The target was a bacterial nucleotidyltransferase.

Target sequence: MKKDPRVYLLHIRDALSCIERYTKKGEASFFSDEKTQDAVIYNLAIIGEAVKKLPKSLREEYASIPWKKIAGMRDVVIHDYDSTEIPKIWNVVHRDLPVLRETIEKLLEEHPSKE

Starting minibinder sequence: SEEEEELSEEEREELERKYREYMRQLEELQRQGRIEFEMRQGPEAIRLRGRFIYPDRPEDPDVQDVTVPLIFAARYLVRPLQRFVRHARAVQ

In silico complex, binder last:
Amino acid sequence: MKKDPRVYLLHIRDALSCIERYTKKGEASFFSDEKTQDAVIYNLAIIGEAVKKLPKSLREEYASIPWKKIAGMRDVVIHDYDSTEIPKIWNVVHRDLPVLRETIEKLLEEHPSKE
Amino acid sequence: SEEEEELSEEEREELERKYREYMRQLEELQRQGRIEFEMRQGPEAIRLRGRFIYPDRPEDPDVQDVTVPLIFAARYLVRPLQRFVRHARAVQ
Repeated sequence: MKKDPRVYLLHIRDALSCIERYTKKGEASFFSDEKTQDAVIYNLAIIGEAVKKLPKSLREEYASIPWKKIAGMRDVVIHDYDSTEIPKIWNVVHRDLPVLRETIEKLLEEHPSKE
Repeated sequence: SEEEEELSEEEREELERKYREYMRQLEELQRQGRIEFEMRQGPEAIRLRGRFIYPDRPEDPDVQDVTVPLIFAARYLVRPLQRFVRHARAVQ
């Protein structure tokens, strides 16, 4: 049984909001705080898992989003995480997540909860 | 592969074993005063909170909140528990 894509969209939005909250103090704060880094990494893994659950047709509709890169964050971040990977994580947060946020909000508007 | 991975029966049993072991360790660390730990299950997610109390600044605890979607909890609940255990052991 396939789940409603809205469920995954909502989880992505929530994880994005967590990451945005944890990174609000900016780049320097992020690089100096291991607890913040761990929290961001965990939420990226949730986003990656939820993105993999989105219907392929829905992902194809928004092909400008690097869906494979984002879905792969789970494996890259978890398996290869050390201090040399933190700049890569920050680049995803700074470059890719704002565009993803915009798309997720559009998709939620296009797939409203009815009743 | 981009295909969804299902948990095998062996993987599920291992994650359950780890869950129980980390929960036991957290309970012991809490009895030792190294962490105040909370777990609440809501309709769509489990919320975890760890408050790590430093003896020399007890008024300024380190608070970590983690949200685990229920649909992912079988695979993703154990890791934040493990992280809380590690952090609580580093306190003091």

All structures and binding effects described here were predicted by computation, and none is an experimental finding.

Carrying E4D, the binder formed an interaction with the target that was predicted to be about as strong as that of the starting design. The change shortened an acidic side chain in a binder loop, where neither Glu4 nor Asp4 kept a lasting contact with the target. The starting design remained the baseline, the best design so far and the one on which the next change was made.

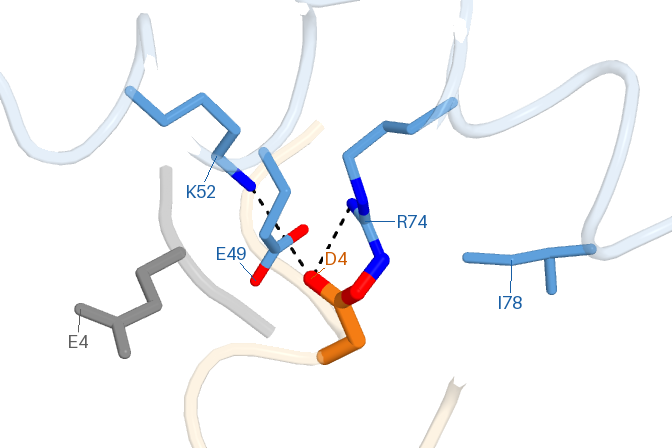
E4D near target Glu49, Lys52, Arg74 and Ile78, with the old binder laid onto the new pose, the old side chain in gray, the new one in orange and the target's residues in blue. The close-ups each come from a single predicted structure, whose polar contacts are dashed; the text goes by what most predictions agree on, which may be fewer bonds.

D65E was a predicted loss for binding. In the binder's third strand, Asp65 had made a backbone hydrogen bond with target Tyr22. Glutamate kept the charge and added a methylene group, but the variant could not be placed reliably on the target, so the fate of that bond was unknown.

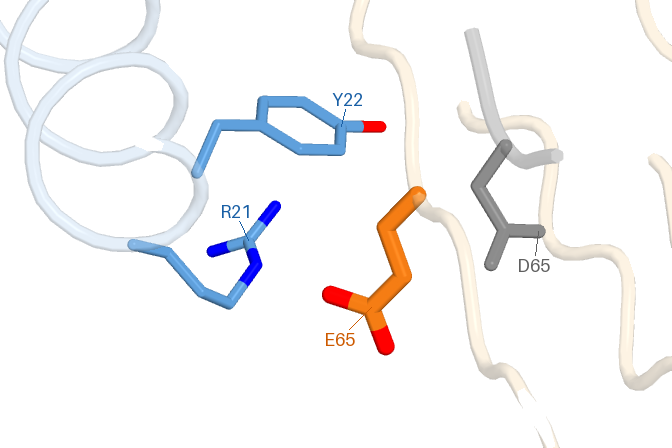
D65E beside target Arg21 and Tyr22.

Taken alone, the A74P variant was expected to bind less tightly than the baseline. Ala74 lay in the binder's second helix and had no steady contact with the target. The variant gave no dependable model of the complex, but proline lacks the amide hydrogen that a helix uses, and it may have distorted a segment carrying much of the interface.

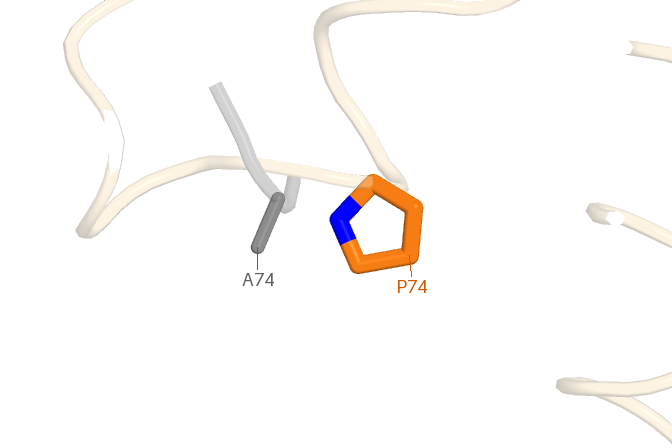
A74P, with no target residue near enough to be drawn.

The next design carried D65P, which worsened computed binding. Its position on the target was uncertain. Proline restricts the main chain and generally fits strands poorly, so it could have disturbed the backbone hydrogen bond to target Tyr22. Since the much milder glutamate had also lost ground, however, the position may have favored aspartate itself.

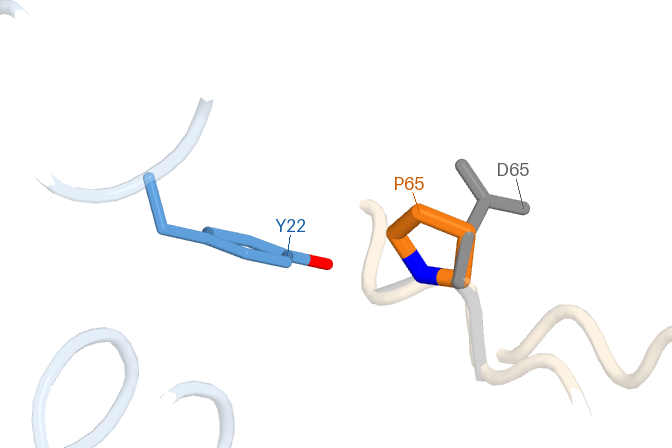
D65P beside target Tyr22, with the variant laid onto the earlier design's pose.

Bearing the Y76Q substitution, the binder was predicted to bind more strongly, and this design became the baseline. In the second helix, Tyr76 had rested against target Tyr42, Ala45, Ile46 and Glu49, with a hydrogen bond to Glu49 and a backbone hydrogen bond to Tyr42. The slimmer Gln76 kept the contacts with Ile46 and Glu49, including the bond to the latter, and hydrogen-bonded to the backbone of target Arg74.

Nearby, binder Thr67 took up a backbone hydrogen bond to target Tyr42, binder Phe72 met target His11, and binder Arg75 formed a salt bridge with target Glu49. The benefit may therefore have come partly from letting neighboring residues settle.

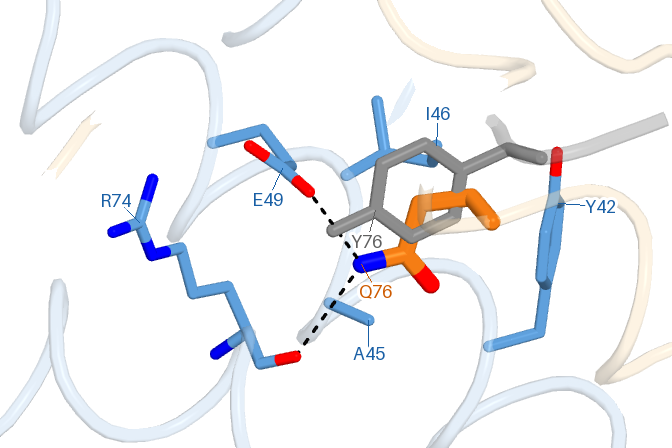
Y76Q among target Tyr42, Ala45, Ile46, Glu49 and Arg74.

When F72Y was modelled, it came out far behind the baseline. Phe72, in the binder's second helix, had lain against target His11, Ile46, Glu49 and Ala50. An added hydroxyl can be costly to bury without a partner, but no trustworthy pose emerged to show whether that happened in this design.

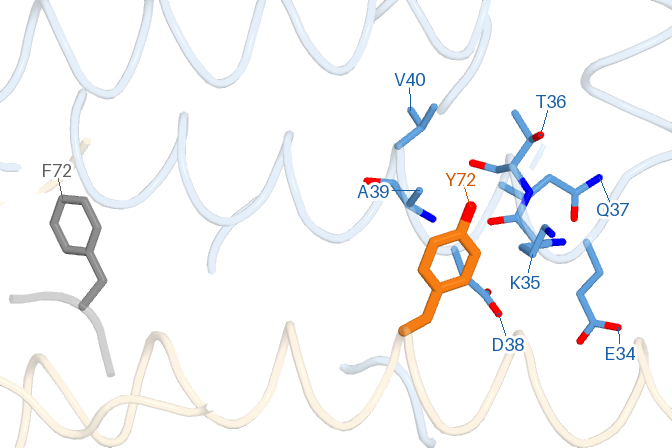
F72Y, with the variant laid onto the earlier design's pose and target residues Glu34 through Val40 drawn.

With V66Y, the binder's predicted interaction with the target was far weaker than the baseline's. Val66 had packed from the third strand onto the ring of target Tyr42. The variant's binding arrangement was unresolved, although a bulky aromatic group could plausibly have crowded a space suited to valine.

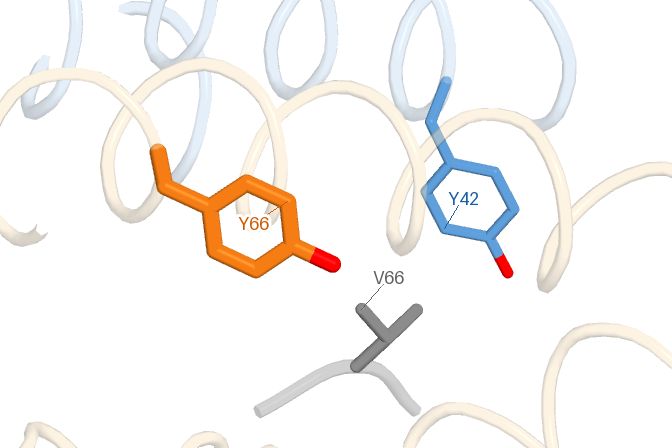
V66Y beside target Tyr42, with the variant superimposed on the earlier design's pose.

R86K was a computed gain for binding and was carried forward. Arg86, late in the second helix, had formed salt bridges with target Glu34 and Asp38, whereas Lys86 kept the positive charge but found no steady partner. Binder Arg79 also lost its packing against target Ile78, and binder Gln82 its hydrogen bond to target His79. These losses did not explain the improvement.

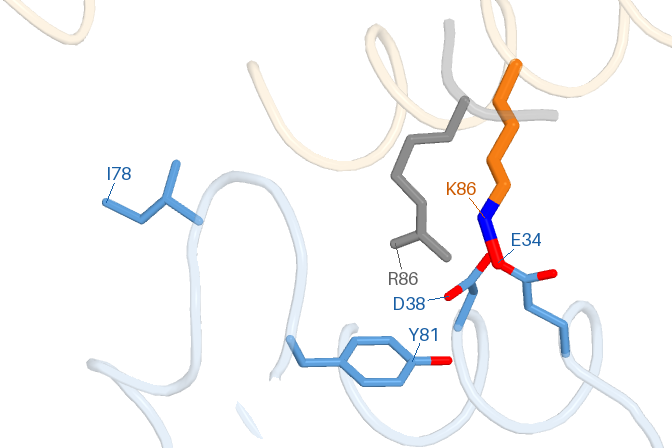
R86K near target Glu34, Asp38, Ile78 and Tyr81.

As a single change, R83I was expected to make binding far tighter, and it joined the baseline. In the second helix, Arg83 had leaned on target Lys35 and Asp38 without forming a salt bridge. Ile83 touched Asp38 and the nonpolar target Ile78 instead. Binder Tyr54 gained a hydrogen bond to target Lys35, and binder Lys86 now packed against target Glu34 and paired with Asp38, although binder Gln76 lost its bond to the target backbone. A compact hydrophobic group probably suited this spot, leaving the charge pairing to the lysine one turn along.

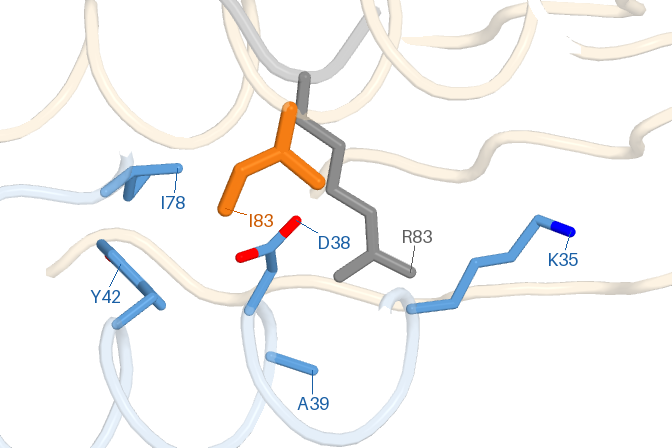
R83I among target Lys35, Asp38, Ala39, Tyr42 and Ile78.

Next came the reversal Q76Y, which worsened predicted binding. Like the glutamine, Tyr76 contacted target Ile46 and Glu49, and it added packing and a backbone hydrogen bond with target Tyr42 and a hydrogen bond with target Arg74. Yet binder Thr67 gave up its own bond to Tyr42, and binder Arg75 lost both its salt bridge to Glu49 and its packing against Arg74. The tyrosine seemed to gain contacts at its neighbors' expense.

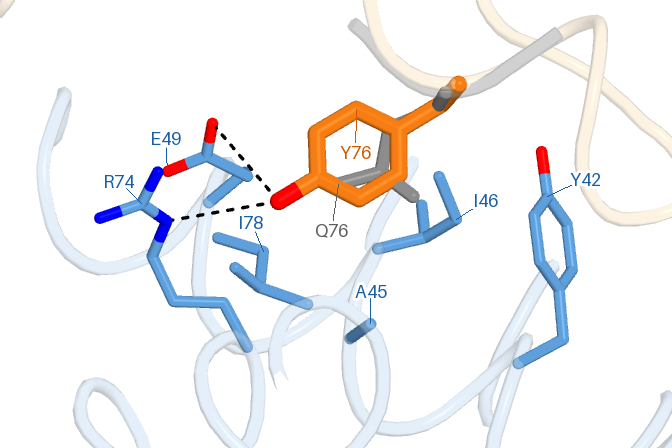
Q76Y among target Tyr42, Ile46, Glu49 and Arg74.

Bearing Q64N and Q76Y together, the binder bound far less strongly in the model. Gln64, in the third strand, had only grazed target Tyr22, Lys35 and Ala39, while Asn64 rested against Lys35. Tyr76 again engaged target Tyr42, this time also reaching Val77, and binder Thr67 and Arg75 suffered the same losses as before. The drop exceeded that for Q76Y alone, suggesting an added cost from asparagine in this pairing, though its contacts did not show why.

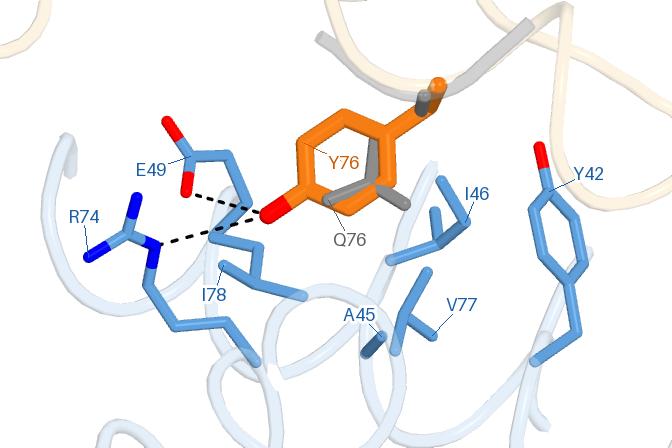
Q76Y in the double variant, among target Tyr42, Ile46, Glu49, Arg74 and Val77.

Once modelled, V68A fell far behind the baseline. Val68, in the third strand, had made only glancing contact with target Tyr42, and the alanine variant had no well-defined position on the target. So light a contact hardly accounted for the loss. Valine favors strands more than alanine does, and it may have supported the binder's own structure.

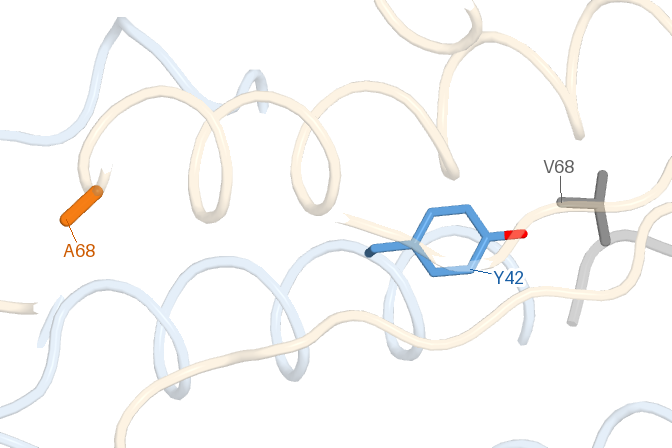
V68A beside target Tyr42, with the variant laid onto the earlier design's pose.

Carrying Q64M, the binder formed a stronger predicted interaction and became the new baseline. Where Gln64 had merely brushed the surface, Met64 packed against target Lys35. Asparagine had touched that residue too, so contact alone was probably insufficient. The long, flexible, nonpolar methionine may have better matched the hydrocarbon stem of the lysine.

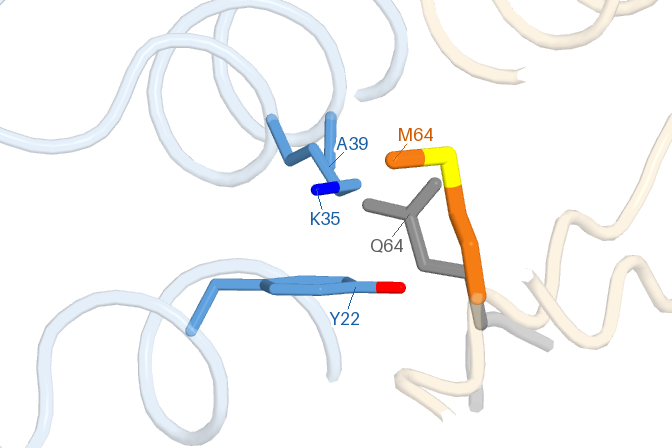
Q64M near target Tyr22, Lys35 and Ala39.

Q76Y, made on this baseline, was roughly binding-neutral in the prediction and was not kept. Tyr76 preserved the contacts with target Ile46 and Glu49 and again replaced binder Thr67 as the backbone hydrogen-bond partner of target Tyr42. Binder Arg75 lost its packing against target Arg74, while binder Phe72 gained contact with target Ile46. These exchanges may have balanced, and the advantage of glutamine appeared to depend on the surrounding sequence.

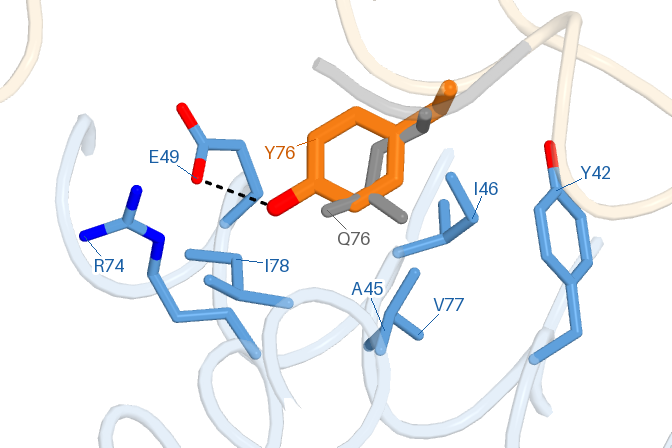
Q76Y among target Tyr42, Ala45, Ile46, Glu49 and Arg74.

On its own, R75Y was expected to leave binding far less tight than in the baseline. Arg75, in the second helix, had lain against target Arg74 despite their like charges. Tyr75 hydrogen-bonded to target Glu49 instead, and binder Gln76 ceased to pack against that glutamate. Any relief from repulsion was apparently outweighed by the lost packing, or by removing a positive charge near Glu49.

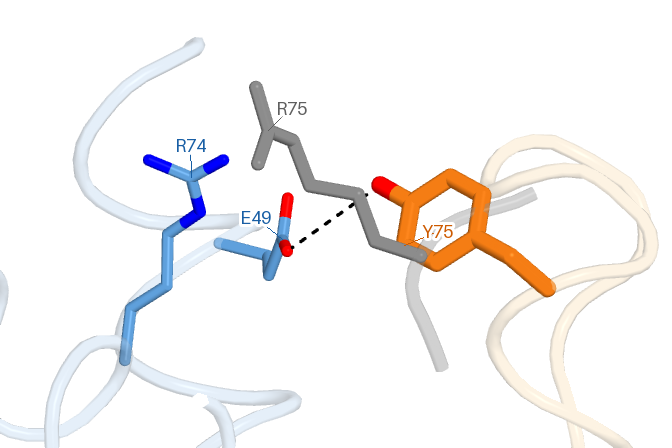
R75Y beside target Glu49 and Arg74.

Another design combined E4Q and I83T, which together worsened computed binding. Binder position 4 had no lasting target contact with either side chain, and Thr83 touched target Asp38 as Ile83 had. Binder Met64 shifted from target Lys35 to Ala39, while binder Phe72 gained contacts with target His11 and Ile46. The smaller, more polar threonine was a plausible cause, but neither change was examined separately.

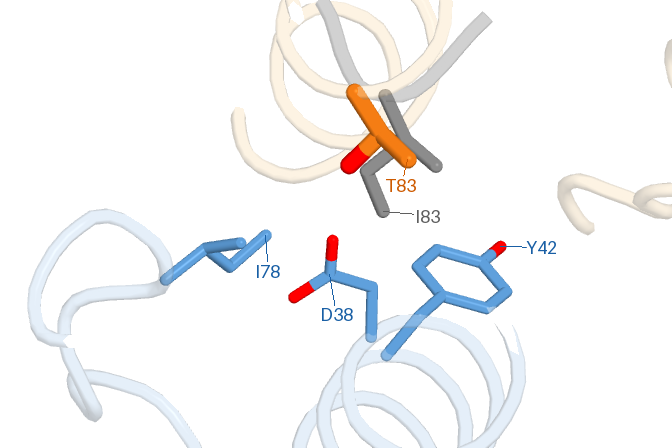
I83T near target Asp38, Tyr42 and Ile78.

With the I83R substitution, the binder was predicted to bind far less strongly. Arg83 kept the packing against target Asp38 and added salt bridges to Glu34 and Asp38, but binder Lys86 lost its own bridge to Asp38. Binder Arg79 left target Tyr42 and bonded to the backbone of target Ile78, and new packing by binder Val68 and Phe72 did not compensate. The arginine may have competed with Lys86 for the same acidic patch while giving up the hydrophobic fit of isoleucine.

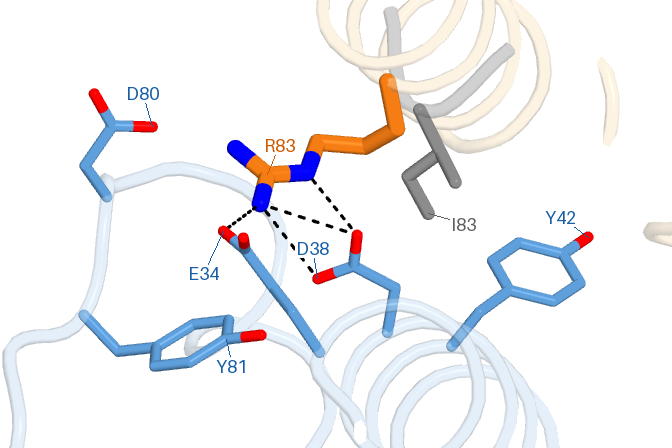
I83R among target Glu34, Asp38, Tyr42, Asp80 and Tyr81.

When K86E was modelled, it finished far behind the baseline. Lys86 had by then been forming salt bridges with target Glu34 and Asp38. Glu86 instead packed against target His79 and hydrogen-bonded to it. Reversing the charge probably turned attraction to the acidic patch into repulsion, a cost the histidine contact could not repay.

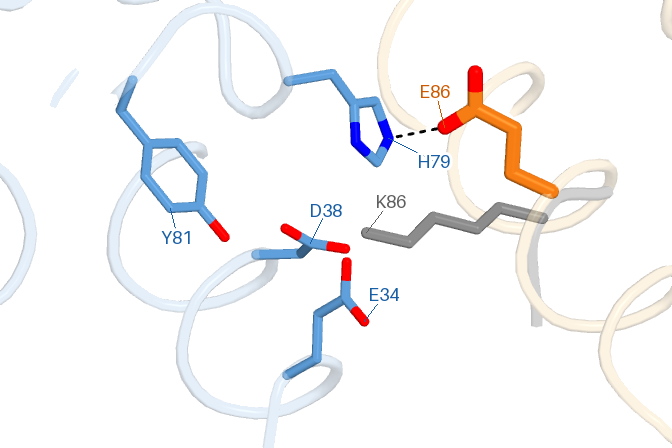
K86E near target Glu34, Asp38, His79 and Tyr81.

Carrying both E4D and F72Y, the binder formed a stronger predicted interaction than the baseline, and both changes were kept. Unlike Glu4, which had no steady partner, Asp4 packed against target Lys52 and Lys53 and formed salt bridges with Lys53 and Arg74, although it also approached the like-charged Glu49. Binder Phe72 had touched target Tyr8, Glu49 and Ala50. Tyr72 lay against target His11, Ile46, Glu49, Ala50 and Lys53 and hydrogen-bonded to His11, while binder Gln82 gained packing against target His79.

On earlier baselines, E4D alone had been neutral and F72Y alone strongly unfavorable. The pair may have cooperated around target Lys53, or the intervening changes may have let the hydroxyl find a partner. Neither could be credited alone.

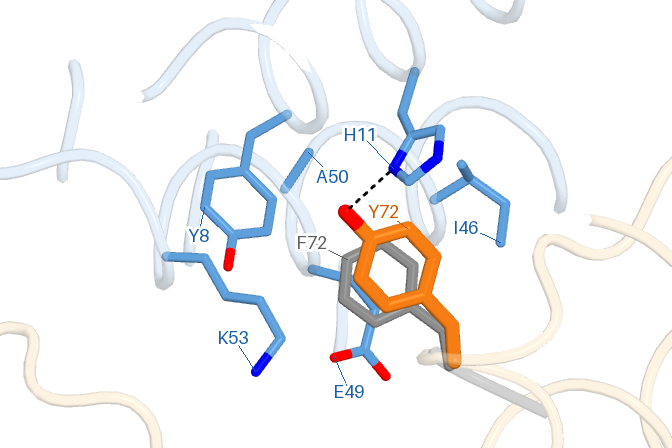
F72Y among target Tyr8, His11, Ile46, Glu49, Ala50 and Lys53.

This design was the best of the series. It carried E4D, Q64M, F72Y, Y76Q, R83I and R86K, had a confidently modelled interface, and was predicted to bind far better than the start.

Final sequence: SEEDEELSEEEREELERKYREYMRQLEELQRQGRIEFEMRQGPEAIRLRGRFIYPDRPEDPDVMDVTVPLIYAARQLVRPLQIFVKHARAVQ

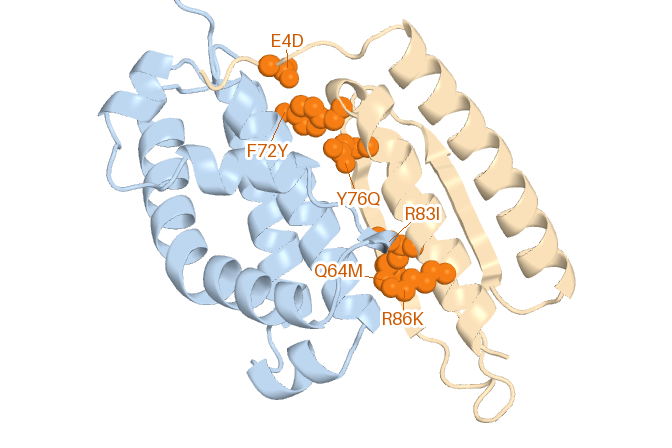
The whole final complex, with the target in pale blue, the binder in pale orange and the side chains that differ from the start as orange spheres.

The predictions favored a binder that met this target mainly through its third strand and second helix. Along the strand, they preferred aspartate at 65, compact valines at 66 and 68 near target Tyr42, and methionine at 64 against target Lys35, which binder Phe52, Tyr54 and Asp62 also engaged. Binder Thr67, Arg79 and Pro80 completed the contacts around target Tyr42, while binder Pro69 and Ile71 covered target His11.

Along the helix, they favored an aromatic ring at 72, with tyrosine succeeding only in the design where it bonded to target His11 and binder Asp4 reached target Lys53 and Arg74. Arginine at 75 and glutamine at 76 suited the surface around target Glu49, although tyrosine at 76 drew level in one setting. Farther along, the preferred pairing was a hydrophobic isoleucine at 83 against target Asp38 and Ile78, with a positive lysine at 86 by target Glu34 and Asp38.

The predictions disfavored proline at binder positions 65 and 74, glutamate at 65 and 86, tyrosine at 66 and 75, alanine at 68 and arginine at 83. They also repeatedly ranked a design lower when one side chain gained contacts while its neighbors lost theirs.